User: The target is a TetR/AcrR family transcriptional regulator C-terminal domain-containing protein from Pseudomonas.

Target sequence: AGCQQSFAPQALLEGVEGSVEDQLMAVGTSLLRTLLRPDVSSIEAMVMADKTSHNALSKRHYEAGAAHVIADIDALLRQLHAKALLNVPDPLQAARLFAALFKGSDLLMIARFDQARAEDEIESYCRSAVAMFIAAHGRSDHAG

Starting minibinder: SLEDMTVDELMKKAKELYEKAYKIDPDNEKVIKIKEIIDYLEEKGLDERTARLNLTFVIELLEIFIKENSQ

Modelled complex:
Amino acid sequence: AGCQQSFAPQALLEGVEGSVEDQLMAVGTSLLRTLLRPDVSSIEAMVMADKTSHNALSKRHYEAGAAHVIADIDALLRQLHAKALLNVPDPLQAARLFAALFKGSDLLMIARFDQARAEDEIESYCRSAVAMFIAAHGRSDHAG
Amino acid sequence: SLEDMTVDELMKKAKELYEKAYKIDPDNEKVIKIKEIIDYLEEKGLDERTARLNLTFVIELLEIFIKENSQ
Repeated sequence: AGCQQSFAPQALLEGVEGSVEDQLMAVGTSLLRTLLRPDVSSIEAMVMADKTSHNALSKRHYEAGAAHVIADIDALLRQLHAKALLNVPDPLQAARLFAALFKGSDLLMIARFDQARAEDEIESYCRSAVAMFIAAHGRSDHAG
Repeated sequence: SLEDMTVDELMKKAKELYEKAYKIDPDNEKVIKIKEIIDYLEEKGLDERTARLNLTFVIELLEIFIKENSQ
């Protein structure tokens, strides 16, 4: 019970049922909504601007946030690959790239001056990002 | 350590450190922004996981500020 639940990202995987597209949309929208929170984005900006901690603060920030997110996505992609629903020969790298689709979004910059606009565009942005990701990792199990 | 503290204890510590930082330089951009984050978390901080994470970093940022700007 505890071991299997410790690998399941509650926030990222809540409601993660259905098609590959449905599951990746749930993860992507949850991640992007989290990244758009003013408290989250402001803390990140201050951590990135810190020049005095010899990277200790950045390391802890990465370990507390992005590393967990990437590990959770890695676990999901391994499951989808094992089920032949995606072709993900390097799930860790794919997880890093998937997370980057949301972390690299200009919506995070837009939110600095128009939070409501950024939030309104989450669904559309995520649909496009997920579609691109699936296209890059498409697996056909229809050969048989 | 911060890992063993409740959200309420982290909030209390963050506010204590904020007061020290405020006395050092009340017009500092980082100090002002940290106050805004603390207020936001207090107003809307029912999500324990995110509140713990953000308060931990607020505390660390304040400790760095105080160390760098203490006399």

Model: The structures, and every verdict on whether a change helps, harms or preserves binding, are computed rather than measured.

User: Does predicted binding get worse or better with Y to L at binder position 40?

Model: Worse, most likely. The change replaces an aromatic ring and its hydroxyl with a smaller aliphatic group in helix 2. Neither version can be placed reliably on the target, so contacts cannot explain the drop. The starting design remains the template.

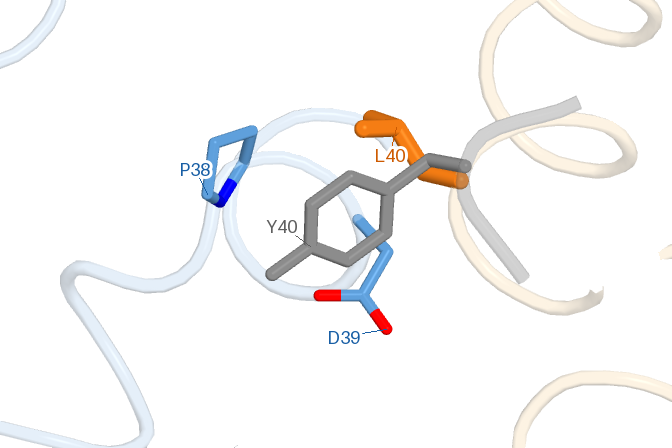
Y to L at binder position 40 near target P38 and D39, with the old side chain gray, the new one orange and target residues blue. Throughout, dashed lines are the polar contacts of just the one model drawn; the text follows the consensus of the predictions, so the two can differ.

User: Would L to K at position 53 bind better or worse than the template?

Model: Worse than the template, by prediction. A hydrophobic side chain in helix 3 becomes a flexible, positively charged one. The binding mode is uncertain before and after, so the cause stays open, and L53 is kept.

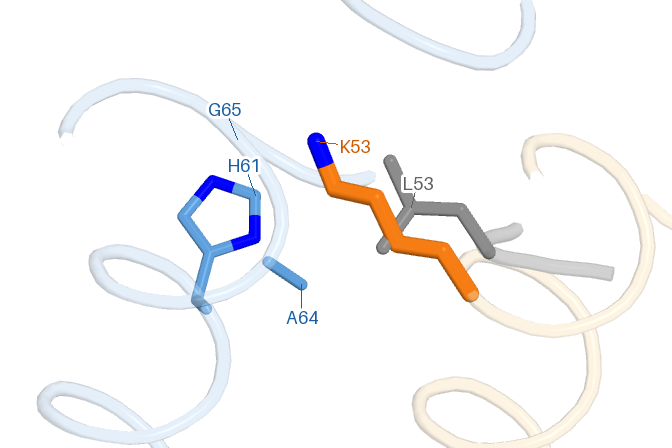
L to K at binder position 53, with target H61, A64 and G65.

User: Does combining N to K at position 54 with F to L at position 57 improve or worsen binding?

Model: The pair is predicted to worsen it. Helix 3 gains a charge and loses an aromatic ring. With no trustworthy placement to inspect and both changes made together, neither can be singled out. Both are dropped.

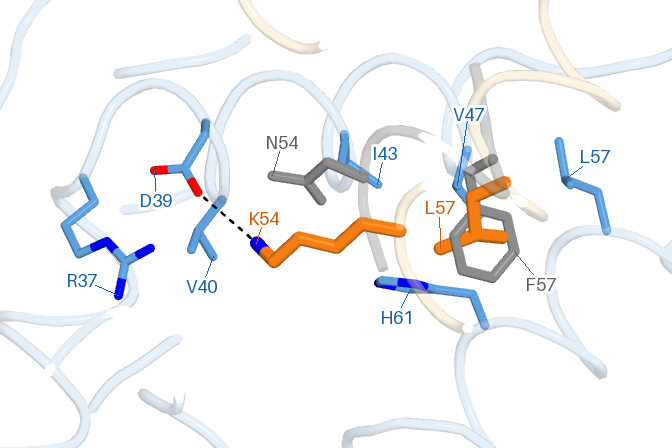
N to K at binder position 54 and F to L at 57, with target R37, D39, V40, I43, V47, L57 and H61.

User: How is the favourability of binding affected by K to M at position 33 together with F to L at position 57?

Model: It goes down in the model. Helix 2 loses a charge, helix 3 again loses its ring, and the placement remains unresolved. Both variants with leucine at 57 fare worse, but each carries another change, so leucine's own effect is unknown. The template stays.

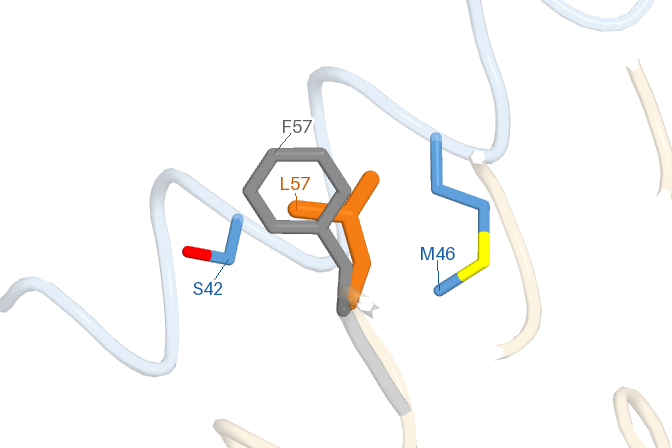
F to L at binder position 57, with the old binder laid onto the new pose and target S42 and M46 drawn.

User: Does the variant with Y to F at position 40 lose affinity?

Model: Yes, it is expected to. This keeps the ring in helix 2 and removes only the hydroxyl. Since leucine also fares worse, the hydroxyl may be useful, though no dependable structure shows a partner for it. Y40 stays.

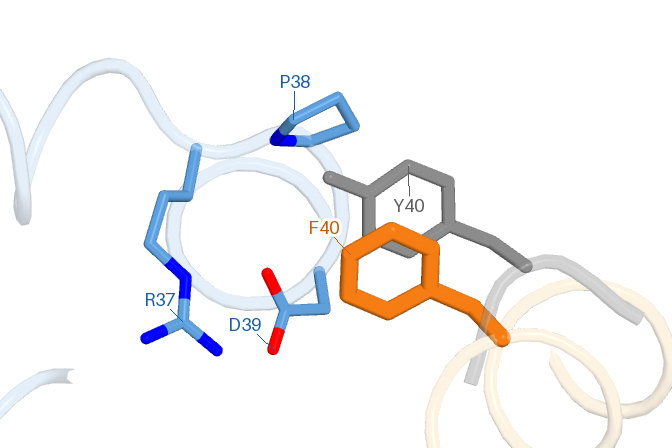
Y to F at binder position 40, with target R37, P38 and D39.

User: Is binding likely to get worse or better with L to I at position 61?

Model: Most likely neither. The template has no settled placement, whereas the variant puts I61, in helix 3, against target M46. Leucine and isoleucine are similar in size and hydrophobicity, which may explain the even result. L61 is retained.

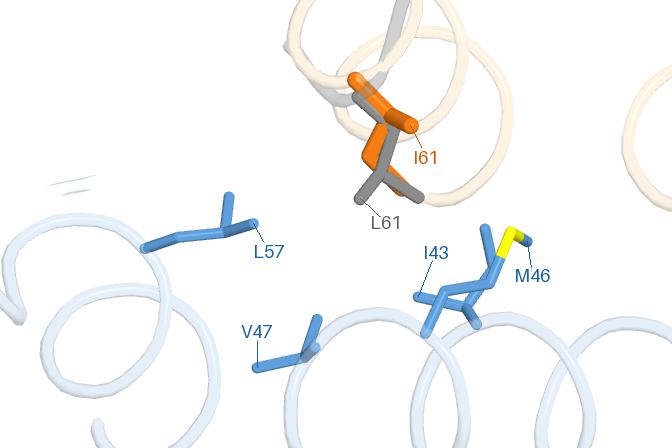
L to I at binder position 61, with target I43, M46, V47 and L57.

User: Would F to H at position 57 plus E to R at position 68 bind better or worse than the template?

Model: Worse, the prediction says. Helix 3 receives a smaller, more polar ring and a charge reversal near its end. Neither design docks convincingly, so there are no contacts to separate the effects. Neither change is kept.

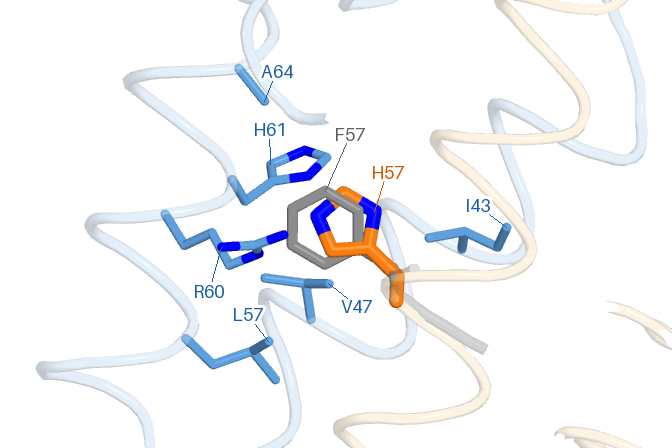
F to H at binder position 57, with target I43, V47, L57, R60, H61 and A64.

User: Does V to R at position 7 with V to A at position 58 improve or worsen binding?

Model: It improves predicted binding, and an uncertain placement gives way to a defined one. R7, in helix 1, makes no lasting contact with the target, while A58, in helix 3, only grazes target I43. Alanine may leave room for the helix to settle, or arginine may suit an exposed site better than valine, but the credit cannot be divided. This variant becomes the template.

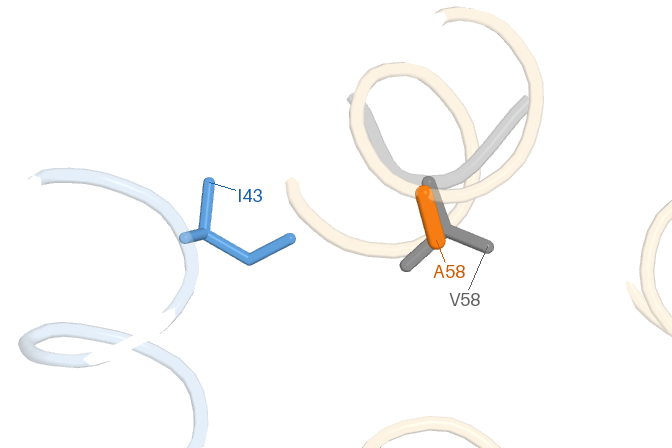
V to A at binder position 58, with target I43.

User: How does binding respond to Y to E at position 40 together with L to P at position 61?

Model: Its computed favourability falls sharply. In the template, binder Y40 rests on target P38 and D39, and binder L61 lies against target M46 and L57. The variant has no reliable placement. Glutamate could be repelled by target D39, and proline tends to disrupt a helix, so either might be responsible. Both are discarded.

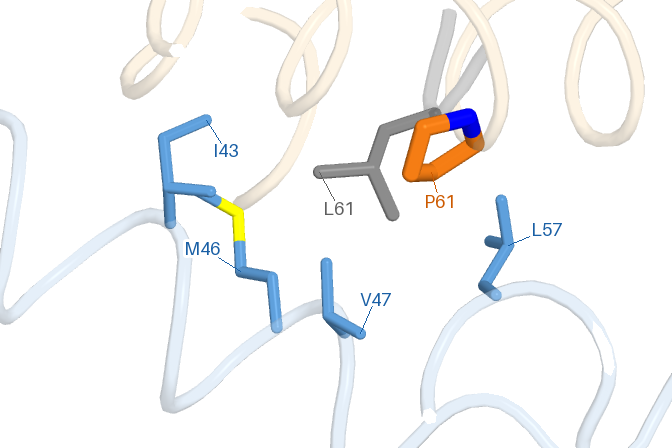
L to P at binder position 61, with the variant laid onto the earlier design's pose and target I43, M46, V47 and L57 drawn.

User: Does the variant with K to F at position 30 and F to Y at position 57 lose affinity?

Model: Yes, a large loss is predicted. In the template, K30 in helix 2 touches target M46, and F57 nestles among target I43, V47, L57, R60 and H61. The variant loses that defined placement. A hydroxyl may fit poorly in the largely nonpolar pocket, but the bulky ring at 30 could also be the cause. The template stands.

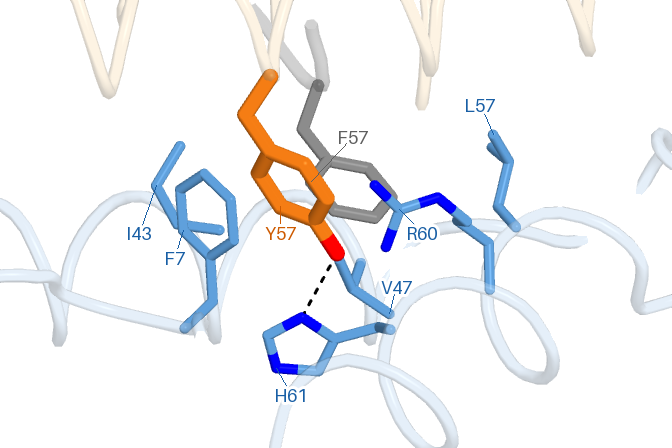
F to Y at binder position 57, with target F7, I43, V47, L57, R60 and H61.

User: Does binding get worse or better with E to H at position 60?

Model: Worse, according to the model. Binder E60, in helix 3, leans on target L57 and forms a salt bridge with target R60. With histidine, the binder's placement becomes uncertain. Losing the negative charge that pairs with the arginine is a plausible reason, and E60 is kept.

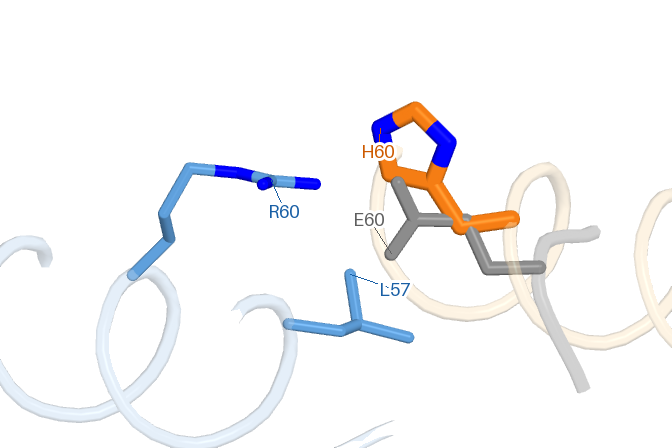
E to H at binder position 60, with target L57 and R60.

User: Would T to I at position 50 bind better or worse than the template?

Model: Far better, by prediction. Near the start of helix 3, T50 only brushes target F7 and R37, whereas I50 sits firmly against both. The larger, nonpolar side chain probably makes better use of the phenyl ring and the hydrocarbon stretch of the arginine. I50 joins the template.

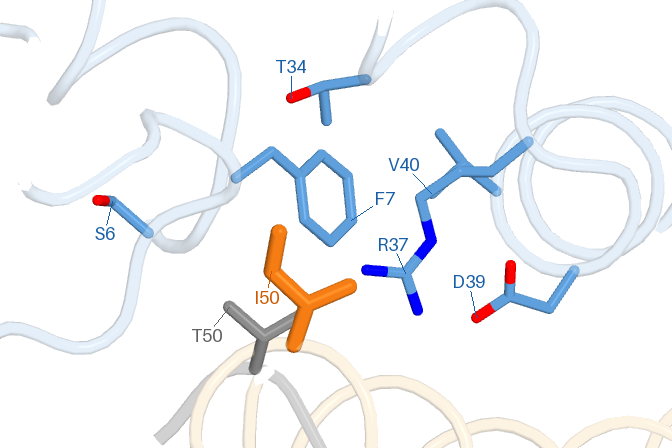
T to I at binder position 50, with target S6, F7, T34, R37, D39 and V40.

User: Does E to D at position 48 improve or worsen binding?

Model: It is predicted to improve it greatly. In the loop before helix 3, E48 has no persistent target partner, but D48 forms a salt bridge with target R37. The charge is the same, so the shorter side chain presumably positions it better.

Binder R49 also gains a hydrogen bond to the backbone of target A64. Meanwhile binder I50 leaves target F7, and binder E68 loses its hydrogen bond and packing with target T52, so those contacts appear dispensable. D48 is carried forward.

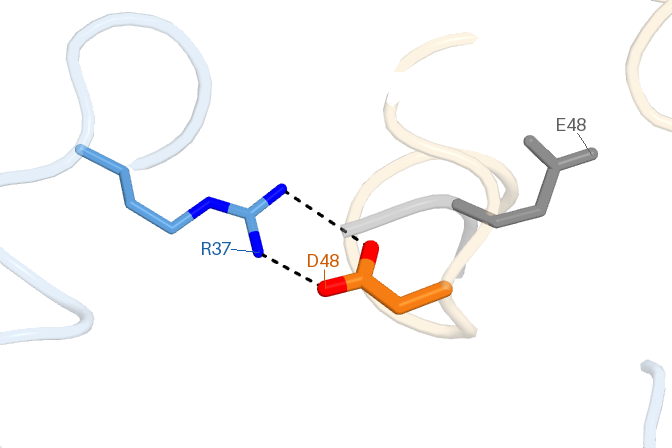
E to D at binder position 48, with target R37.

User: How is the favourability of binding affected by I to R at position 50?

Model: It goes down in the prediction. I50 rests against target R37, while R50 reaches target T34 and V40 as well. Binder R49 adds a hydrogen bond and packing with target H68, and binder E68 touches target T52 again. The cost of placing a positive charge beside target R37 may outweigh this wider contact. I50 stays.

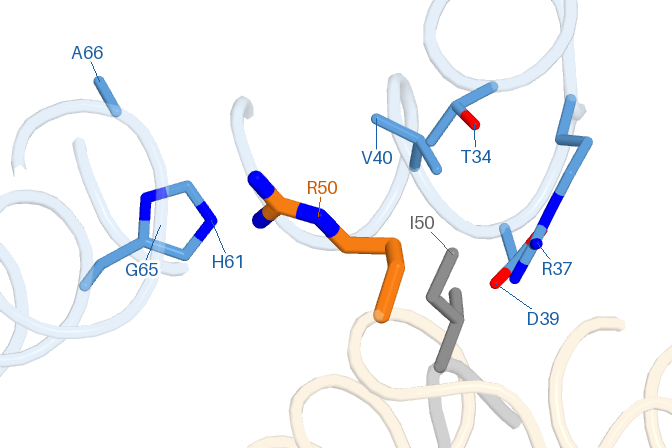
I to R at binder position 50, with target T34, R37, D39, V40, H61, G65 and A66.

User: Does the variant with L to F at position 41 lose affinity?

Model: No, predicted affinity is about preserved. Either side chain lies against target D39 from helix 2, suggesting there is room for a ring but little reward. Binder L53 picks up target F7 and binder E68 picks up target T52, while binder R49 loses its hydrogen bond to the target A64 backbone. The template keeps L41.

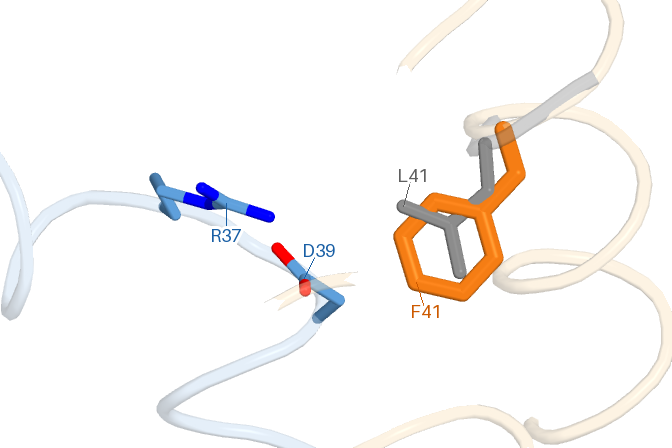
L to F at binder position 41, with target R37 and D39.

User: Does binding get worse or better with F to H at position 57 on its own?

Model: Much worse, most likely. Binder F57 contacts target I43, V47, L57, R60 and H61, but histidine retains only I43 and H61. The smaller, polar ring apparently fills this pocket poorly. That agrees with the earlier variants at 57, and here the effect is isolated. F57 is retained.

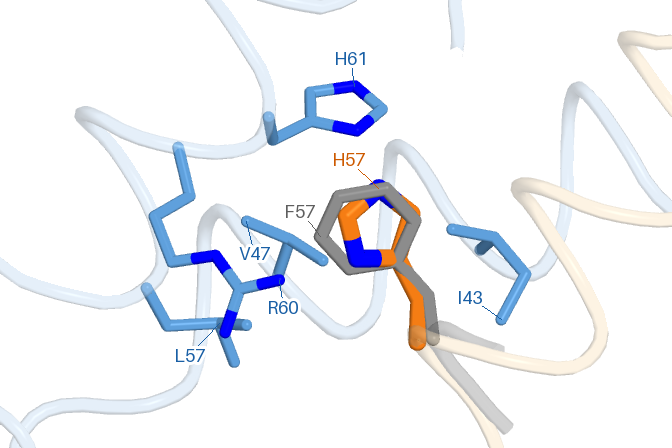
F to H at binder position 57, with target I43, V47, L57, R60 and H61.

User: Would I to T at position 34 bind better or worse than the template?

Model: Worse, as modelled. Both side chains touch target M46 from helix 2, but threonine offers the methionine less nonpolar surface. Binder K33 also loses target S42 and binder F57 loses target V47, hinting at a looser fit. Binder E68 regains its hydrogen bond and packing with target T52, evidently without making up the difference. I34 stays.

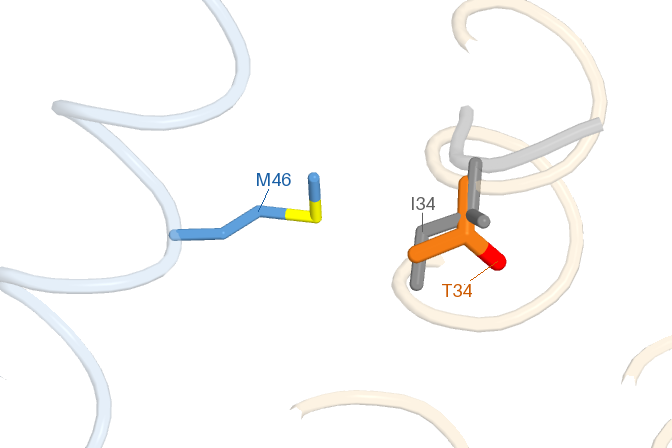
I to T at binder position 34, with target M46.

User: Which design is best overall, and what does this target want from a binder?

Model: The best carries V to R at position 7, E to D at 48, T to I at 50 and V to A at 58. It has a confidently modelled interface and is predicted to bind far better than the start.

Final sequence: SLEDMTRDELMKKAKELYEKAYKIDPDNEKVIKIKEIIDYLEEKGLDDRIARLNLTFAIELLEIFIKENSQ

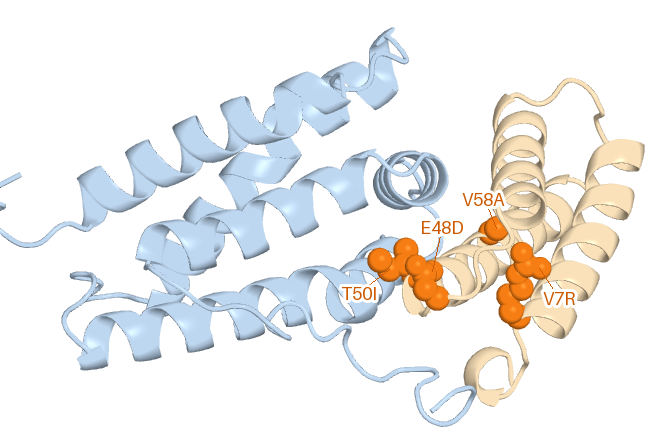
The whole final complex, with the target pale blue, the binder pale orange and side chains that differ from the start as orange spheres.

The predictions favor a hydrophobic center built from helices 2 and 3. Binder F57 fills the pocket formed by target I43, V47, L57, R60 and H61. Binder I34 and L61 cover target M46, and binder I37 meets target D39, S42 and I43. Farther along helix 3, binder L53 rests on target A64 and binder I64 on target T52.

Around this center, they favor well-placed acids facing the target's arginines: a short aspartate at 48 for target R37 and a glutamate at 60 for target R60. Target R37 also suits a nonpolar neighbor, binder I50. Binder Y40 covers target P38 and D39, binder N54 hydrogen-bonds to target D39, and binder R49 to the target A64 backbone. R7 and A58 are supported only as a pair.

The predictions disfavor histidine at binder position 57 or 60, threonine at 34, positive charge at 50 or 53, and leucine or phenylalanine at 40. Proline at 61 and tyrosine at 57 are suspect, though neither appears alone. Phenylalanine at 41 and, in the starting design, isoleucine at 61 are tolerated without gain. Suitable chemistry at each site seems to matter more than touching additional target residues.